Designing a minibinder against deoxyuridine 5'-triphosphate nucleotidohydrolase

The target, deoxyuridine 5'-triphosphate nucleotidohydrolase from Pseudomonadota, has this sequence: MKMKVMRLPHAEGLPLPAYQTDAAAGFDLVAAIAAETSVTILPGARALIPTGYIFEIPKKMEAQVRPRSGLAIKHGVTVLNSPGTIDADYRGEVSVILINHGNEPFVIARGERIAQMIVAPVTRVKLRETKKIAPTKRGKGGFGSTGIGETPSQASTEAGKSVASVSRKTKTKSPAKKR

The starting design is a 70-residue helical minibinder: GFEEEIDKVMASPAFKEFYRSNRGASAAALFMKFFEALEKRVRRKDGKLSDDQLRELGREFWKRLKELVQ

The two are predicted to dock like this:
């Protein structure tokens, strides 16, 4: 499948995005900031970094801007709104919202690989309002639910892990056991 | 490393004047004000910086500024 890409003037001289391998899920996006300059993201701050490209995303597809794992583990830098959804009818420049969760300034130069883009199919639905939802065994039990009859202010529910242990469900060690 | 070029920026009249005029300046304010000048000095001396070298320069400068403002 083909996707048209338009280079903006401030991306002159930067490489076109490309998949690094035949199995790569996404292609890298680079920083299209001015030559001989840098952008600094201080600890806890965020910045909008231009990529210098407009993408004509095919109908029934979306693009997602996702973090690079190397920046995340080495520097605590990620894409704030990941996955940054880009609708198929968007015709503006793709930009990356980076946030620095690290403890040091993060300095970005022109041409640095700051994110990746993944193009994927999108399923659209028609919502139909109803007064009844079909039940399931999970029911309303999201967020690692402690089950029905949740006990307020119970400090007994710390979960263990990483142990090749037998009783994974001991976190509720029944502190209600008095005595 | 980059110690010599960092020393030169921090000893410069511009740095000293800014620091004096902005009593209590944060490490962040100093970094934002002077990192571009520092980067330019290193590029003139050593040429093109890799991404890793640029980050190391930033890390070393930040450490020095944090020590200064403590």
């Amino acid at each position: 499948m083909k996707m048209k890409v338009m280079r903006l003037p401030h991306a002159e001289g930067l490489p076109l995005p490309a998949y690094q391998t035949d199995a790569a899920a996404g292609f890298d996006l680079v920083a299209a900031i001015a030559a001989e300059t840098s952008v600094t993201i201080l600890p806890g701050a965020r910045a909008l970094i231009p990529t210098g490209y407009i993408f004509e995303i095919p109908k029934k597809m979306e693009a997602q801007v996702r973090p690079r794992s190397g920046l995340a583990i080495k520097h605590g830098v990620t894409v704030l709104n990941s996955p940054g959804t880009i609708d198929a009818d968007y015709r503006g420049e793709v930009s990356v919202i980076l946030i620095n969760h690290g403890n040091e300034p993060f300095v970005i130069a022109r041409g640095e690989r700051i994110a990746q883009m993944i193009v994927a199919p999108v399923t659209r639905v028609k919502l139909r309002e109803t007064k009844k939802i079909a039940p399931t065994k999970r029911g309303k039990g999201g967020f690692g639910s402690t089950g029905i009859g949740e006990t307020p202010s119970q400090a007994s529910t710390e979960a263990g892990k990483s142990v090749a242990s037998v009783s994974r469900k001991t976190k509720t060690k029944s502190p209600a056991k008095k005595r | 490393g980059f110690e010599e070029e960092i020393d030169k920026v921090m000893a410069s009249p511009a740095f000293k004047e800014f620091y004096r005029s902005n009593r209590g300046a944060s490490a962040a304010a100093l970094f934002m004000k002077f990192f571009e000048a520092l980067e330019k000095r290193v590029r003139r001396k050593d040429g093109k910086l890799s991404d890793d070298q640029l980050r190391e320069l930033g890390r070393e400068f930040w450490k020095r500024l944090k020590e200064l403002v403590q």

The binder's third and fourth helices lie against a surface made mostly of strands and loops. There the target offers nonpolar L42, P105, V107 and A109, alongside polar S38 and T40 and acidic E104 and E112. Every structure and effect on binding here comes from a computer's assessment of the interface, and none is measured. Each mutant is made from, and compared with, the best design so far, called the incumbent.

Q: In the binder's third helix, F35 rests on target V107 and E39 hydrogen-bonds to target S38. What do F35Y and E39R do together?

A: Computed binding holds about level, and the incumbent stays. Y35 still meets target V107, R39 hydrogen-bonds to the backbone of target E36, and binder R43 forms a salt bridge with that glutamate. The binder's own E36 takes up a bond to target S38, so the polar rearrangements may balance out.

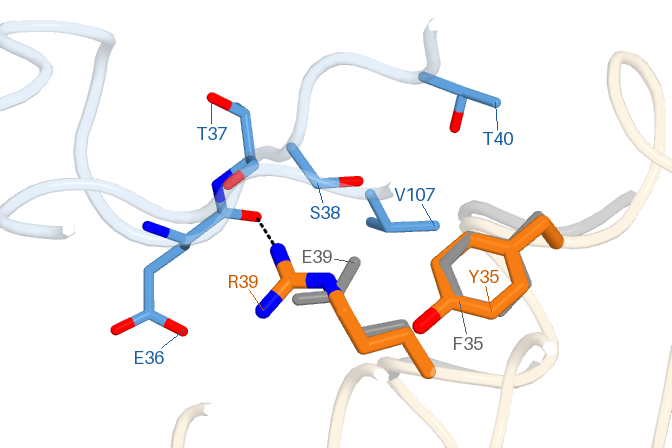
F35Y and E39R near target E36, S38 and V107, with old side chains gray, new ones orange and target residues blue. In every panel, a dashed line is a polar contact in that particular model; a bond that most other predictions lack is treated as absent in the text.

Q: Binder F35 and L54 both touch target V107, and L54 also reaches target A109. What follows from F35I with L54D?

A: Predicted affinity falls sharply, and the binder cannot be placed reliably. Putting a charge against nonpolar side chains is probably costly, though losing the ring at 35 may also contribute.

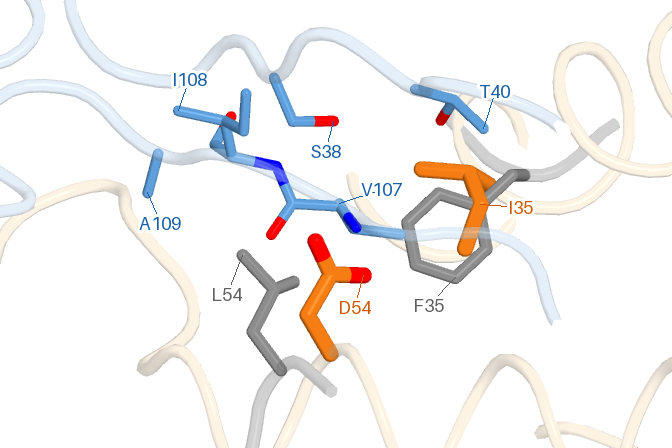
F35I and L54D laid onto the incumbent's pose, near target V107 and A109.

Q: Binder A28, in the third helix, sits against target L42. How does A28L fare?

A: It scores below the incumbent, and its position on the target is uncertain. Leucine may be too bulky for the space alanine occupies.

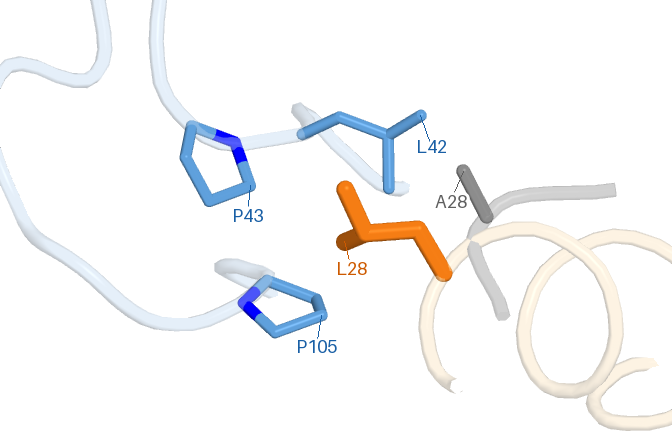
A28L beside target L42, P43 and P105.

Q: In the binder's fourth helix, R55 lies against target H75 and F106 and forms a salt bridge with target E112. What about R55I?

A: Computed binding goes down, with no dependable arrangement to inspect. Isoleucine is short, branched and nonpolar, so it probably lacks the reach or polarity this spot suits.

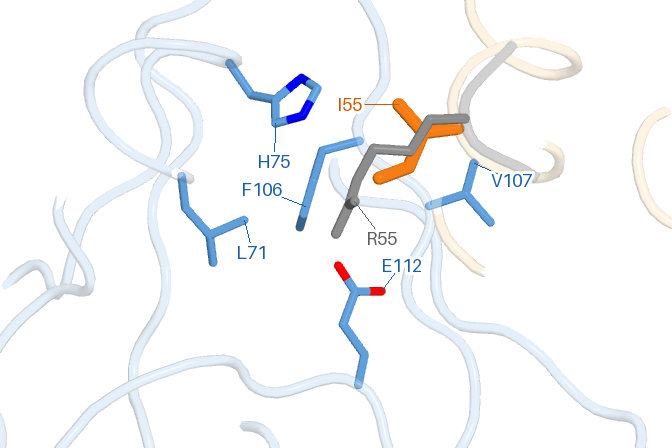
R55I with target H75, F106 and E112.

Q: Binder E36, in the third helix, has no lasting contact with the target. What does E36A do?

A: The modelled interface improves, and this mutant becomes the incumbent. A36 has no steady partner either, so contacts do not explain the gain. Removing negative charge near an acidic surface is one possibility, and alanine's preference for helices is another.

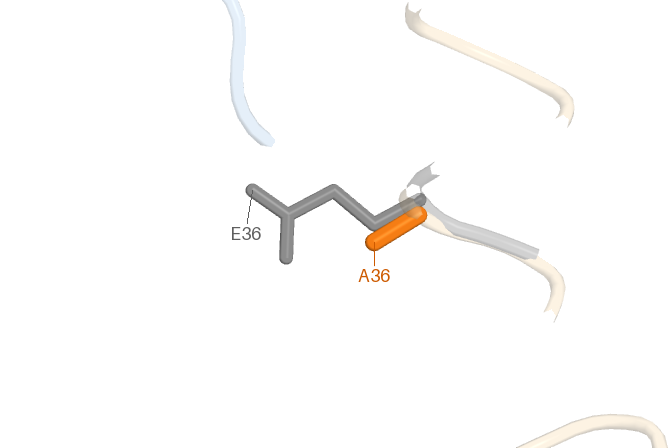
E36A on the binder, with no target residue close enough to draw.

Q: Binder M32 stretches from the third helix across target T40 and L42. How does M32I compare?

A: The mutant is predicted to bind worse. I32 keeps target L42 but loses T40, suggesting that methionine's long, flexible chain fits here better than a branched one.

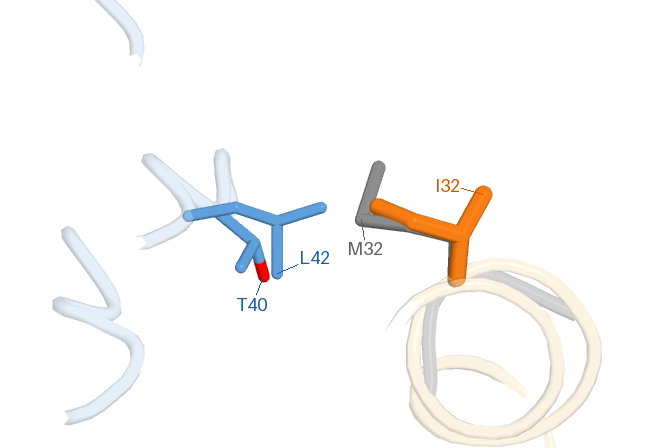
M32I next to target T40 and L42.

Q: Binder L54, in the fourth helix, covers target V107 and A109. What happens with L54W?

A: Predicted affinity falls. W54 still touches target V107 but trades A109 for S38. The large ring apparently cannot settle where leucine does and turns toward a more polar neighbor.

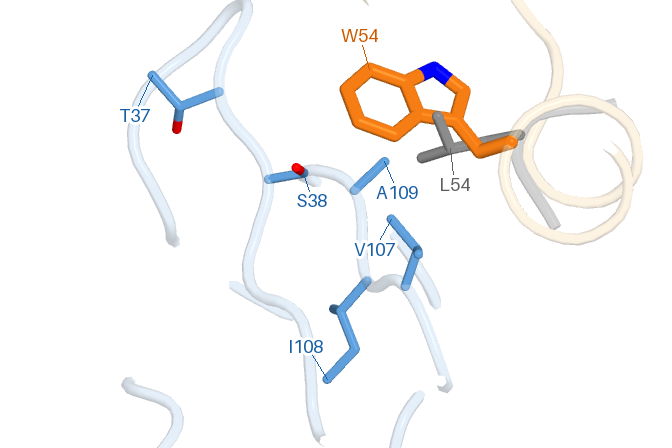
L54W among target S38, V107 and A109.

Q: Binder F31 lies over target T40, P105 and V107, while binder L54 meets target V107 and A109. What comes of F31R with L54Y?

A: The modelled interface deteriorates badly, leaving no trustworthy placement. Arginine may suit this largely nonpolar patch poorly, and tyrosine may be too large at 54, but the two effects cannot be separated.

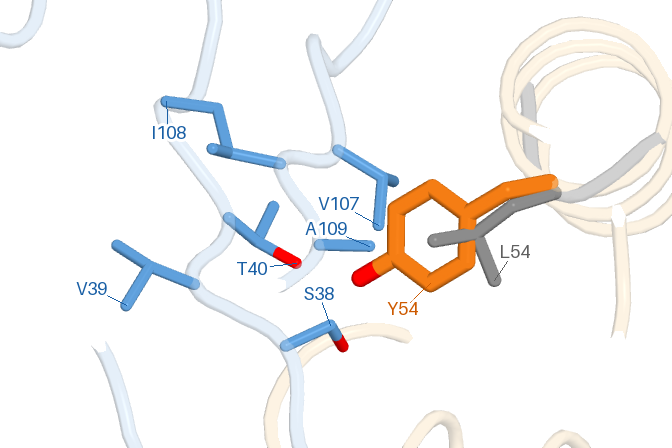
L54Y laid onto the incumbent's pose, near target S38, V107 and A109.

Q: Binder M32 touches target T40 and L42, and binder W62, in the fourth helix, leans on target E104 and P105. What do M32T and W62H bring?

A: This mutant scores far below the incumbent, and how it would dock is unclear. Both side chains become smaller and more polar, so lost nonpolar packing at either or both is a likely cause.

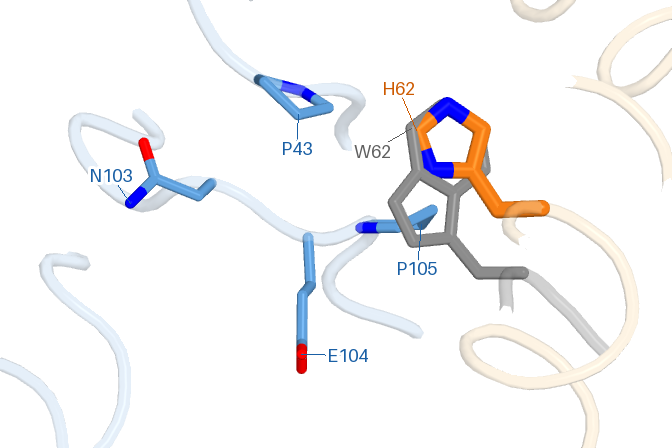
W62H with target P43, E104 and P105.

Q: Binder F31 contacts target T40, P105 and V107, and binder R59 lies along target E104 in a salt bridge. What is the effect of F31Y with R59V?

A: Computed binding goes up a great deal, and both substitutions join E36A in the incumbent. Y31 hydrogen-bonds to target T40 and sits against T40, L42 and P105, while V59 touches target E104 without the salt bridge. Binder W62 leaves target E104 and gains L42 and P43. Meanwhile binder A28 loses target L42, and binder M32 loses target T40. The new hydrogen bond and resettled rings plausibly outweigh the losses, though neither substitution can be credited alone.

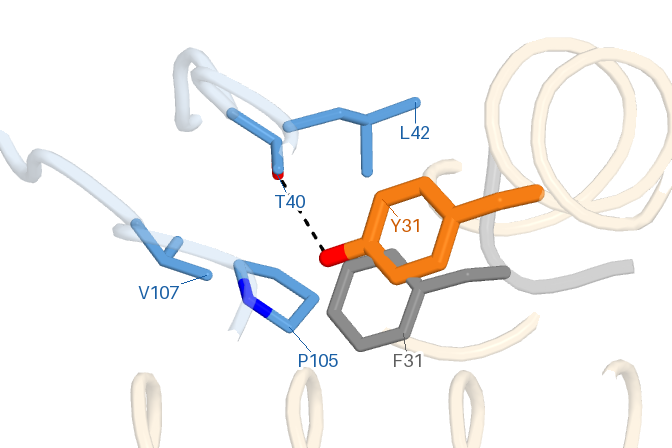
F31Y beside target T40, L42, P105 and V107.

Q: Binder R55 now touches target F106, hydrogen-bonds to the backbone of target V107 and pairs with target E112. How does R55H do?

A: Predicted affinity is about the same, so arginine stays. H55 gives up those partners and rests on target H75. The salt bridge thus seems dispensable, and a polar ring may compensate in a way isoleucine cannot.

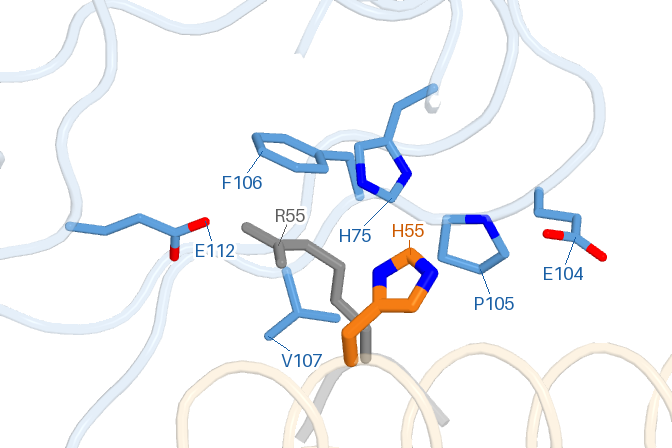
R55H with target H75, F106, V107 and E112.

Q: Binder F35 meets target V107, and binder R55 engages target F106, V107 and E112. What results from F35L with R55F?

A: The mutant is predicted to bind far worse, and no reliable complex emerges. Position 35 may need its ring, or position 55 some polarity, or both.

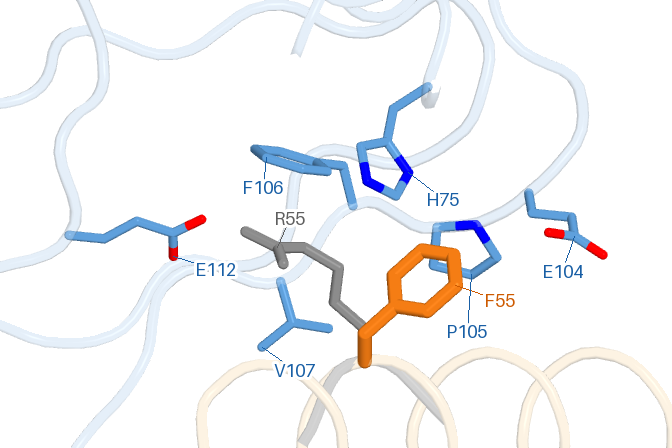
R55F laid onto the incumbent's pose, near target H75, F106 and E112.

Q: Binder W62 now covers target L42, P43 and P105. What does W62Y do?

A: Computed binding hardly moves, and tryptophan is kept. Y62 reaches the same target residues, suggesting that either large ring can cover this patch.

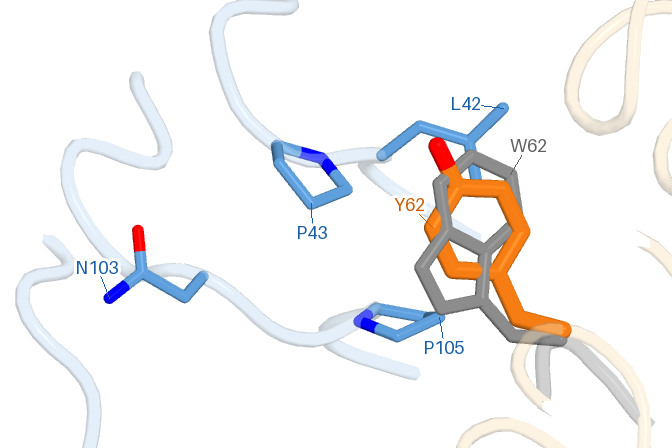
W62Y against target L42, P43 and P105.

Q: Binder D51, in the fourth helix, touches target E112, with their negative charges close together. How does D51F fare?

A: Predicted affinity rises, and D51F is carried into the incumbent. F51 spreads across target A109, G111 and E112. It probably both relieves the repulsion and adds packing against the loop.

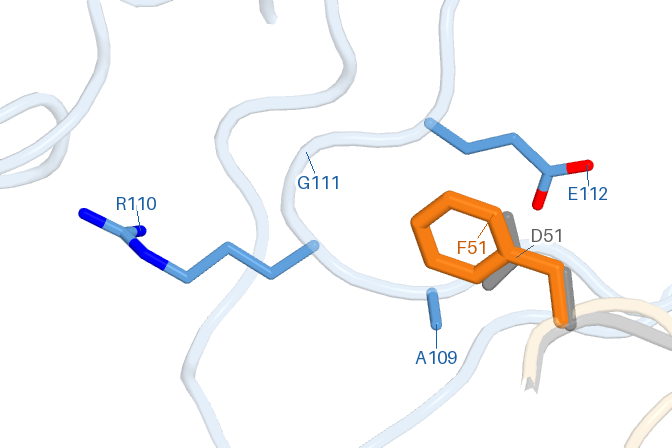
D51F near target A109, G111 and E112.

Q: Binder Y19, in the second helix, makes no consistent target contact. What about Y19R?

A: The mutant scores about level with the incumbent and is not adopted. R19 also finds no steady partner, as expected for a position outside the interface.

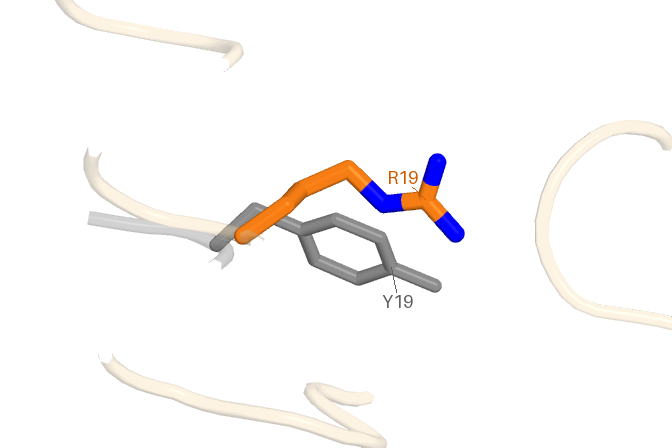
Y19R on the binder, with no target residue near enough to show.

Q: With F51 in place, binder W62 still lies on target L42, P43 and P105. What does W62Y do in this setting?

A: The modelled interface is again about as good, and W62 remains. Tyrosine keeps the same partners, so the change at 51 appears to have little bearing on this position.

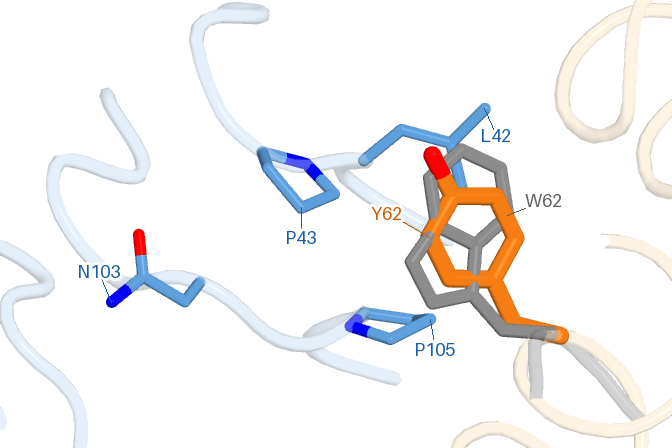
W62Y with target L42, P43, N103 and P105.

Q: Binder E39 hydrogen-bonds to target S38. What happens with E39I?

A: Computed binding goes down. I39 only grazes target S38, although binder R43 gains a salt bridge and a backbone hydrogen bond with target E36. Since arginine is tolerated at 39 alongside F35Y, the position probably needs hydrogen bonding more than a particular charge.

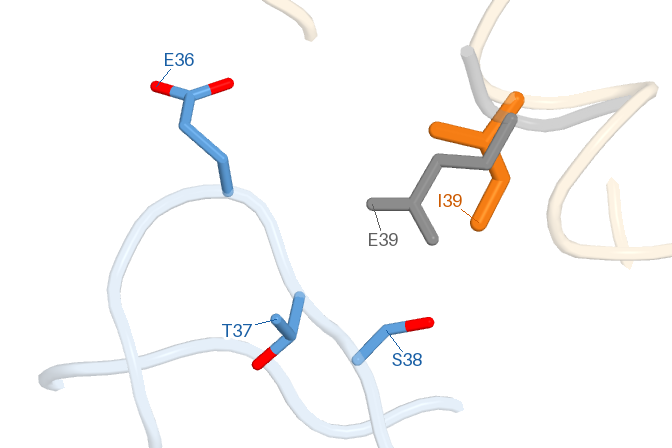
E39I beside target E36, T37 and S38.

The best design overall carries F31Y, E36A, D51F and R59V, and is predicted to bind far better than the start, with a confidently modelled interface: GFEEEIDKVMASPAFKEFYRSNRGASAAALYMKFFAALEKRVRRKDGKLSFDQLRELGVEFWKRLKELVQ

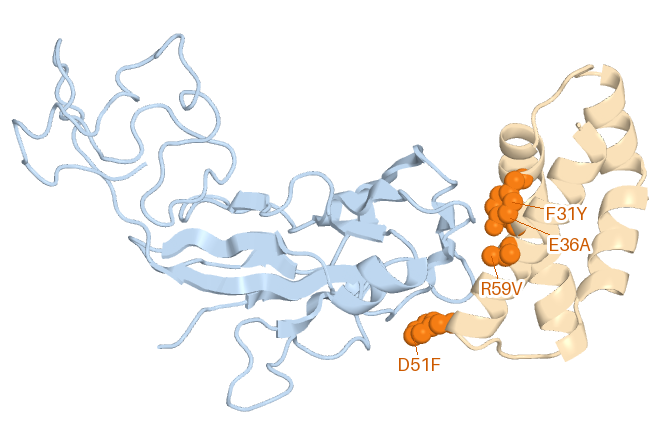
The whole final complex, with the target pale blue, the binder pale orange and side chains that differ from the start as orange spheres.

The predictions favor a binder that covers the target's exposed nonpolar residues with well-fitted side chains. That means tyrosine at binder position 31, bonding to target T40 and tested only together with valine at 59, and tryptophan or tyrosine at 62 over target L42, P43 and P105. They also favor methionine at 32 on target L42, leucine at 54 and probably an aromatic ring at 35 on target V107, and phenylalanine at 51 against target A109, G111 and E112. Around this core, the binder is expected to do best with a hydrogen-bonding side chain at 39, arginine or histidine at 55, and alanine rather than glutamate at 36.

The predictions argue against an acid at binder position 51, extra bulk at 28 or 54, and isoleucine at 32, 39 or 55. On the weaker evidence of paired substitutions, they also discourage charges at 31 or 54 and smaller, polar side chains at 32 or 62.